# Fitting a minibinder to a DUF4406 protein

Our target was a DUF4406 domain-containing protein from Treponema phagedenis. The site spanned helices, strands and loops, with aromatic and aliphatic side chains set among charged ones.

Here is the target: MKLYISGGITNVPDYKTQFKAAERKLTESGYTVINPADFEFTEGATYDEKMRFDLMQLLGCDGVALLGGWEKSKGANIEASTALKVGIPVYDVDYWLVNGKKERDEVGA

And here is the starting minibinder, 91 residues long: SEKILSKKLLKKLMKLAKEVAKQGESIEATIEDDNGNPVKAFVQLSKDGKSVFIVILNSTVIYEDGKLYVIRDEKVFEVDENLEEVEVEIQ

Modelled complex:
């Protein structure tokens, strides 16, 4: 199961740390993770170009993992709303972590 | 794990979950918190139709079989008759 991490970047000084911490926990829980905080764009890439690329990666995922503070992020809201409208499940990171523990126990059955 | 969702908000979430379960459609919603501030929620019906999931305020709230559960800090809490959160084991 592949998860896209969605959360605030603008005006979040330690956003990369927040995204990386979530990636580590989700990976340890057995998910494949797309971490958009690690995307590198050519100099001069616009907000719209970055947002479109991010959405393309999200649409290839099986779920969206929302970071704390997502409600205040324009980009995270666009990502979550898009996922919801196309039937990609959207939950916070803690849900996915609880689900990962449960599914690890059940998949062995 | 610090409780984030007030009893008044939990009542609103249960009502919203019941409405979504009845209508059978996932929605985006904005609800009013205790201070009158808008709070966005994503409300999703499970694939089997048995549960409603609400993502709100860094929490996932689950409505299933007439009960509410809250997932926070990698823990599961059951919401009792007094709208108190009681930690339960992950199953």
């Amino acid at each position: 199961m592949k998860l896209y991490i969605s959360g605030g970047i603008t005006n979040v000084p330690d956003y990369k740390t927040q995204f990386k911490a979530a990636e580590r926990k989700l990976t340890e829980s057995g998910y494949t993770v797309i971490n958009p905080a690690d995307f590198e764009f050519t100099e001069g890439a616009t907000y719209d170009e970055k947002m479109r690329f991010d959405l393309m990666q999200l649409l290839g995922c099986d779920g969206v993992a929302l970071l704390g503070g997502w409600e205040k992020s324009k980009g995270a809201n666009i990502e979550a709303s898009t996922a919801l409208k196309v039937g990609i499940p959207v939950y916070d990171v803690d849900y996915w972590l609880v689900n990962g523990k449960k599914e690890r126990d059940e998949v062995g059955a | 794990s610090e409780k984030i969702l007030s009893k008044k908000l939990l009542k609103k979430l249960m009502k919203l979950a019941k409405e979504v379960a009845k209508q059978g459609e996932s929605i985006e919603a904005t609800i009013e918190d205790d201070n009158g501030n808008p709070v966005k929620a994503f409300v999703q019906l499970s694939k089997d139709g048995k549960s409603v999931f609400i993502v709100i305020l860094n929490s996932t709230v689950i409505y299933e079989d007439g009960k509410l559960y809250v997932i926070r800090d990698e823990k599961v809490f059951e919401v009792d008759e007094n709208l108190e959160e009681v930690e339960v084991e992950i199953q």

Every structure and outcome here is a computed prediction, untested by experiment.

At the outset, the binder presented several strands to the site. Its Phe42 lay against target Leu66, Trp70 and Ala80, while its Gln44 and Thr60 hydrogen-bonded to the target's backbone at Val90 and Asp92. Each trial mutated the best binder so far, which we'll call the working design.

## Trial 1

We begin with Gln44→Asn, Ser59→Glu and Lys75→Asp. Predicted affinity worsened sharply. Gln44 had touched target Leu84 and bonded to the backbone of target Val90, whereas the other two residues only grazed the site. Asparagine may be too short for that bond, but no reliable complex emerged, and we can't separate the three mutations. The starting design stayed.

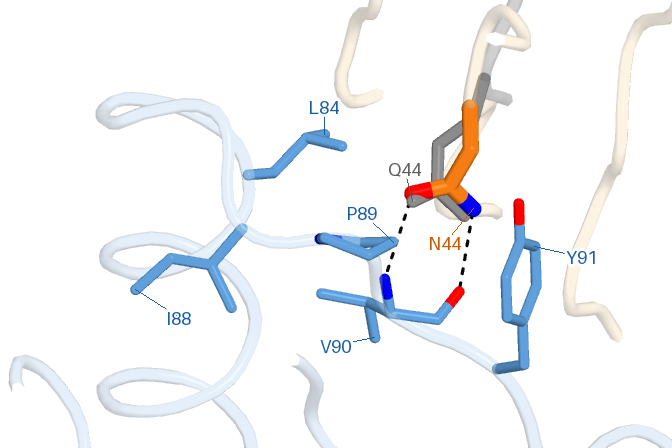
Gln44→Asn near target Leu84, Val90 and Tyr91, with the old side chain gray, the new one orange and target residues blue. In every panel, a dashed line is a polar contact in that particular model; some don't hold up in repeat predictions, and the text doesn't count them.

## Trial 2

With Ser26→Asn, Phe53→Asp and Ile71→Val, binding was predicted to be far better. Where serine had merely brushed target Leu84, Asn26 rested against it and hydrogen-bonded to its backbone. Asp53 gave up phenylalanine's contact with target Tyr95 but added a hydrogen bond to target Tyr91, whose hydroxyl is a natural partner for a carboxylate. Val71 kept target Tyr95 and Val98 while letting go of target Asp94.

The new hydrogen bonds plausibly helped, though no mutation was tested alone. All three entered the working design.

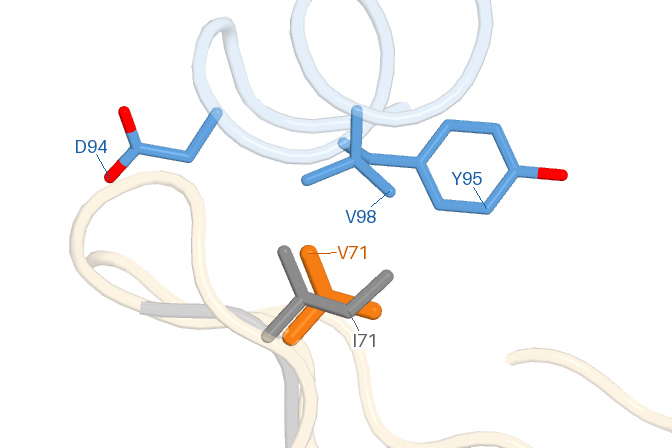
Ile71→Val beside target Asp94, Tyr95 and Val98.

## Trial 3

For Phe42→Ile, Val55→Asp and Asn58→Thr, modelled binding was lower. Ile42 held on to target Trp70 and Leu84 but no longer reached target Ala80 or Ser81. Asp55 traded valine's contacts with target Trp70 and Tyr91 for a bond to the backbone of target Asp92, bringing like charges together. Position 58 remained peripheral. Thinner packing and repulsion could both have contributed, and the mutations were dropped.

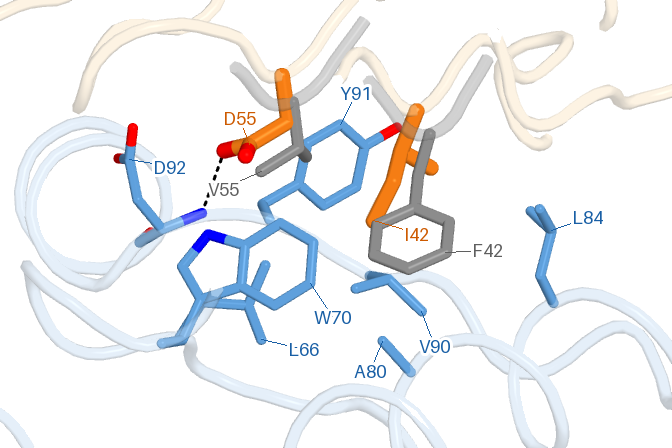
Phe42→Ile and Val55→Asp among target Trp70, Ala80, Leu84, Tyr91 and Asp92.

## Trial 4

It would seem that Glu28→Gln left predicted affinity far lower. Glu28 had hydrogen-bonded to target Ser81. Glutamine is nearly the same shape but neutral, so perhaps that hydroxyl needed a charged acceptor. The variant couldn't be placed with confidence, leaving us no new contacts to inspect.

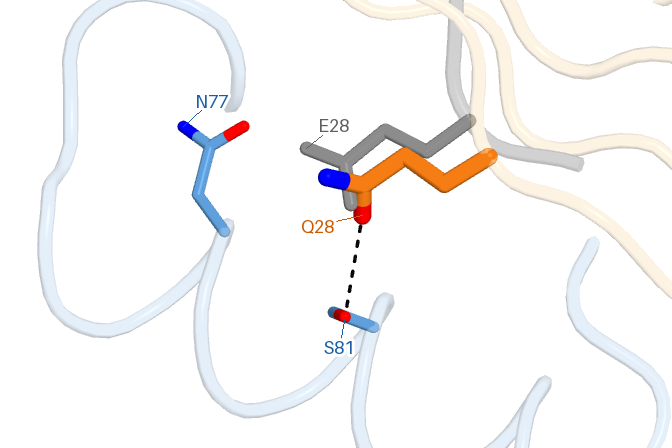
Glu28→Gln near target Asn77 and Ser81.

## Trial 5

Next came Phe42→Gly. Computed affinity fell steeply. The ring had covered target Trp70, Ala80, Ser81 and Leu84, and without it no dependable binding arrangement appeared. Glycine presumably left that largely nonpolar patch bare, and its flexibility may also have loosened the binder's strand.

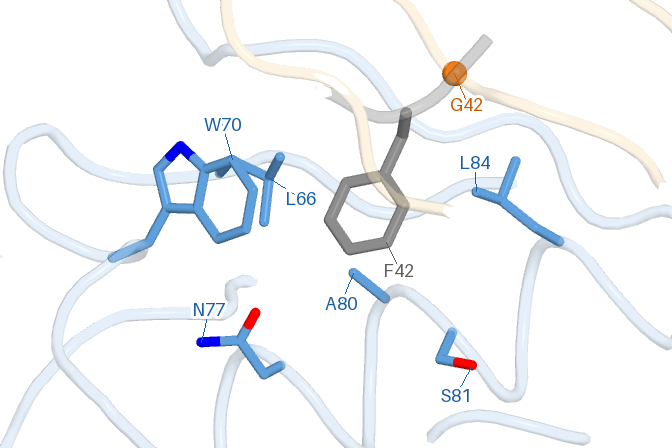
Phe42→Gly facing target Trp70, Ala80, Ser81 and Leu84.

## Trial 6

Once Glu74→Phe was made, binding was expected to be much poorer. From its loop, Glu74 had formed a salt bridge with target Lys25 and leaned on target Leu97, despite sitting near target Asp94. The variant's placement was uncertain, but a bulky, uncharged ring may be ill suited to such charged surroundings.

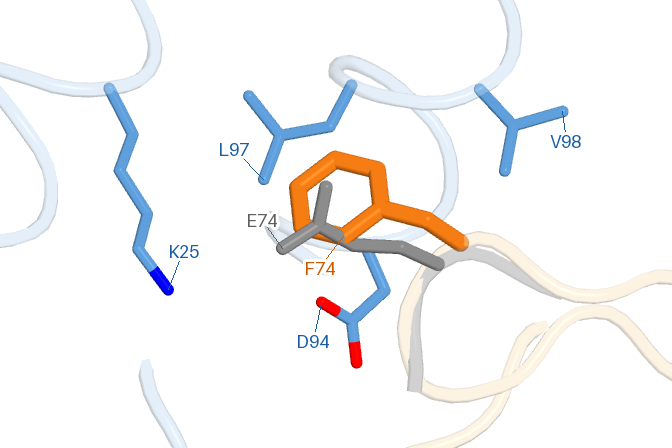
Glu74→Phe, laid onto the earlier design's pose, near target Lys25, Asp94 and Leu97.

## Trial 7

For Gln91→Asp, predicted binding was about steady. This was the binder's last residue, and it went from skimming target Lys102 to lying near the like charge of target Asp105. A chain end can probably move enough to tolerate that. The working design kept glutamine.

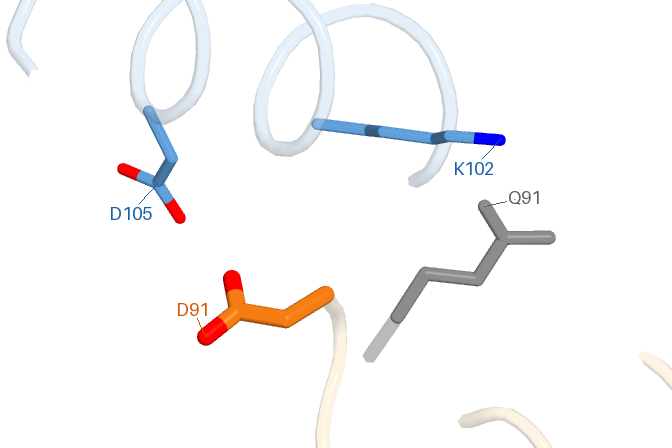
Gln91→Asp near target Lys102 and Asp105.

## Trial 8

Thr60→Ile appeared to leave modelled affinity lower. Both residues lay against target Tyr91 and Tyr95, but only threonine hydrogen-bonded to target Asp92, through backbone and side chain alike. Since both are branched and comfortable in strands, the missing hydroxyl is a reasonable suspect. Elsewhere, binder Val55 lost target Tyr91, and binder Glu74 lost its salt bridge.

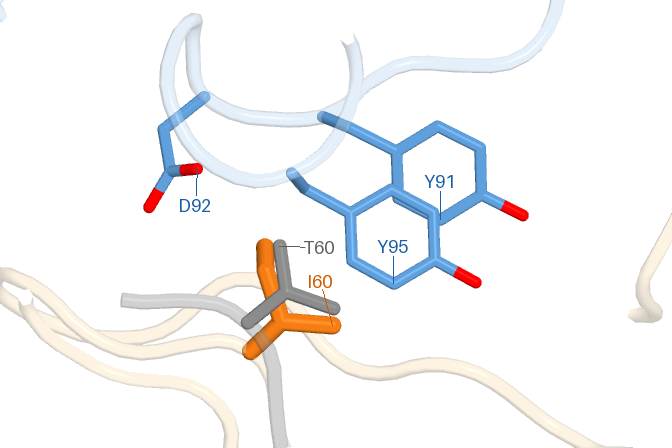
Thr60→Ile against target Tyr91, Asp92 and Tyr95.

## Trial 9

Then came Asn26→Pro, Thr60→Lys and Gln91→Asn. Predicted affinity dropped heavily, and no trustworthy complex formed. Proline lacks the amide with which Asn26 could bond to target Leu84, and lysine is much longer than the threonine beside target Asp92. Either might have hurt. Binder Gln91 had been marginal, but we can't apportion the loss.

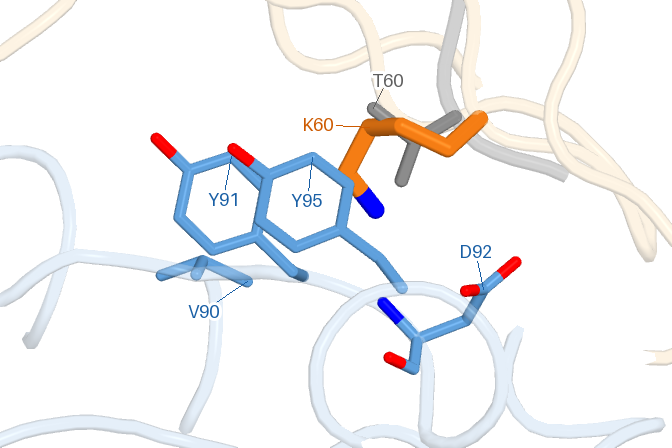
Thr60→Lys beside target Val90, Tyr91, Asp92 and Tyr95.

## Trial 10

With Ser59→Asp, Ile62→Lys and Asp73→Glu, binding was computed to be poorer. Asp59 still hardly met target Asp92, Lys62 added a hydrogen bond to target Tyr95, and Glu73 kept the backbone bond to target Asp94. The neighboring binder Glu74 lost its salt bridge. The cause remained unclear, but notice that an added hydrogen bond didn't guarantee a gain.

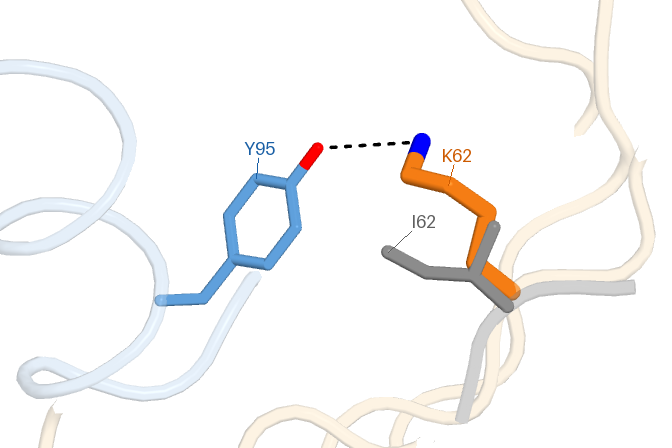
Ile62→Lys beside target Tyr95.

## Trial 11

For Ile56→Glu, modelled binding was roughly unchanged. Old and new side chains alike only grazed target Trp70, while binder Leu57 picked up contact with target Glu71. The salt bridge from binder Glu74 to target Lys25 disappeared here too, so we should hesitate to blame other losses on that bridge alone. The mutation wasn't kept.

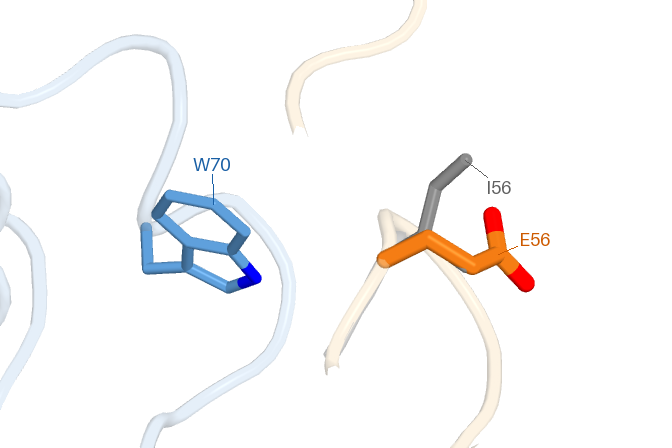
Ile56→Glu near target Trp70.

## Trial 12

Asp73→Val, it seemed, left predicted affinity far lower. You might have expected relief, since Asp73 sat close to negatively charged target Asp94, and valine preserved the backbone bond there. But binder Glu74 no longer paired with target Lys25 or lay near target Asp94. Perhaps aspartate helped shape this loop; the contacts alone don't explain so large a loss.

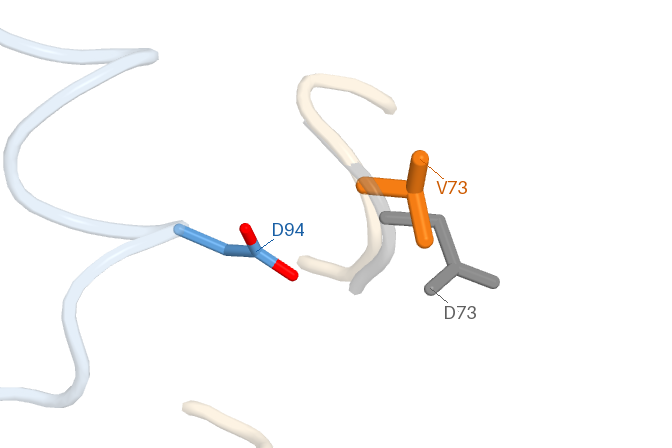
Asp73→Val beside target Asp94.

## Trial 13

We come to Leu57→Gly. Predicted affinity improved. This loop position bonded to target Trp70 through its backbone, both before and after, so that contact needed no side chain. Meanwhile, binder Phe42 gained target Leu66 and released target Ser81. Glycine's freedom may have let the loop relax and the ring settle among more nonpolar neighbors. Gly57 joined the working design.

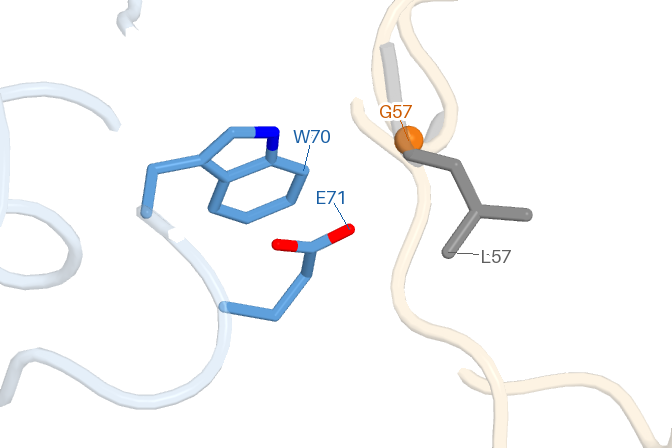
Leu57→Gly near target Trp70 and Glu71.

## Trial 14

When Gln44→Ser, Glu74→Gly and Ile90→Val were made, expected binding was much poorer. Ser44 lost the backbone bond to target Val90 and the packing around it. Gly74 gave up target Lys25 and Leu97. Binder Val90 scarcely reached target Val98, where isoleucine had met both that residue and target Lys102. Every side chain had shrunk, and the lost reach probably added up.

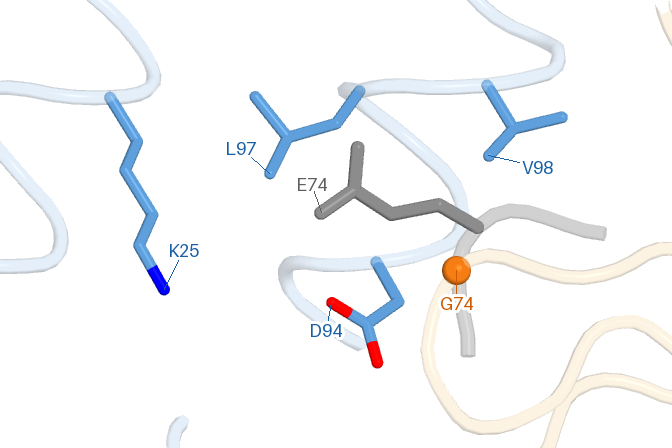
Glu74→Gly near target Lys25, Asp94, Leu97 and Val98.

## Trial 15

For Gln44→Val, Val55→Tyr and Asp73→Asn, computed binding was far lower, with no convincing placement on the target. Valine couldn't supply glutamine's bond to target Val90, tyrosine may have crowded target Tyr91, and asparagine removed a charge from the loop beside target Asp94. Any of these might have mattered.

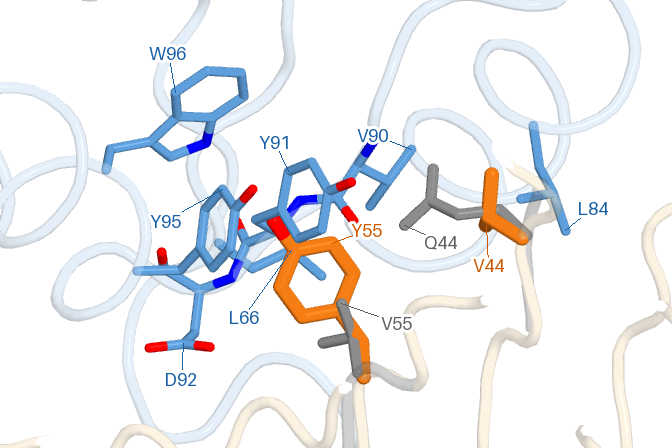
Val55→Tyr and Gln44→Val, laid onto the earlier design's pose, among target Leu84, Val90, Tyr91 and Asp92.

## Trial 16

It would seem that Phe42→Met, Val55→Asn and Ile62→Asp left predicted affinity much lower. Met42 exchanged target Leu66 for target Ser81. Asn55 left target Tyr91 for target Leu66 and Val90, bonding to the latter's backbone, and Asp62 bonded to target Tyr95. Binder Lys40 and Thr60 also lost their packing against target Trp70 and Tyr91, respectively. The new polar bonds apparently couldn't make up for lost contact with those rings.

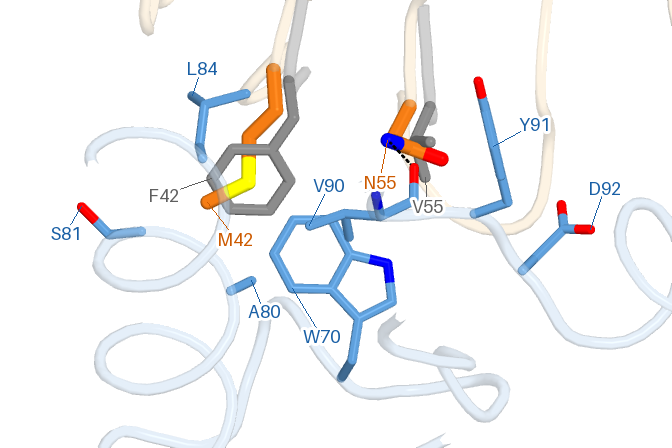
Phe42→Met and Val55→Asn among target Trp70, Ser81, Val90 and Tyr91.

## What this target wants from a binder

The best design came from trial 13, carrying Ser26→Asn, Phe53→Asp, Ile71→Val and Leu57→Gly. It was predicted to bind far better than the start, with a confidently modelled interface.

Here is its sequence: SEKILSKKLLKKLMKLAKEVAKQGENIEATIEDDNGNPVKAFVQLSKDGKSVDIVIGNSTVIYEDGKLYVVRDEKVFEVDENLEEVEVEIQ

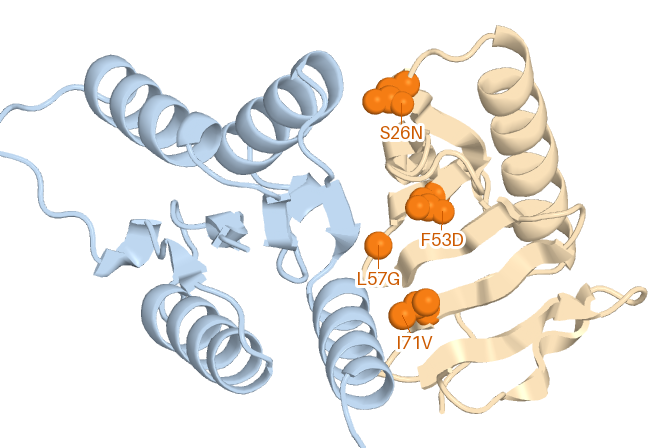
The whole final complex, with the target pale blue, the binder pale orange and side chains that differ from the start as orange spheres.

So what did the predictions favor? Single mutations gave the clearest evidence: an aromatic ring at binder position 42 over target Trp70 and Leu84, glutamate at 28 facing target Ser81, and threonine at 60 bonding to target Asp92. In the binder's loops, they favored glycine at 57 and the acidic pair Asp73 and Glu74, even beside target Asp94.

Combined mutations gave softer support for binder Asn26 and Gln44 reaching the target's backbone, Asp53 bonding to target Tyr91, and compact valines at binder positions 55 and 71 against the target's tyrosines.

The predictions argued against stripping away the ring, neutralizing the acids at binder positions 28, 73 or 74, and, more tentatively, shortening binder Gln44 or making binder Val55 polar or bulky. Extra hydrogen bonds accompanied both gains and losses, so weigh each against the packing it displaces.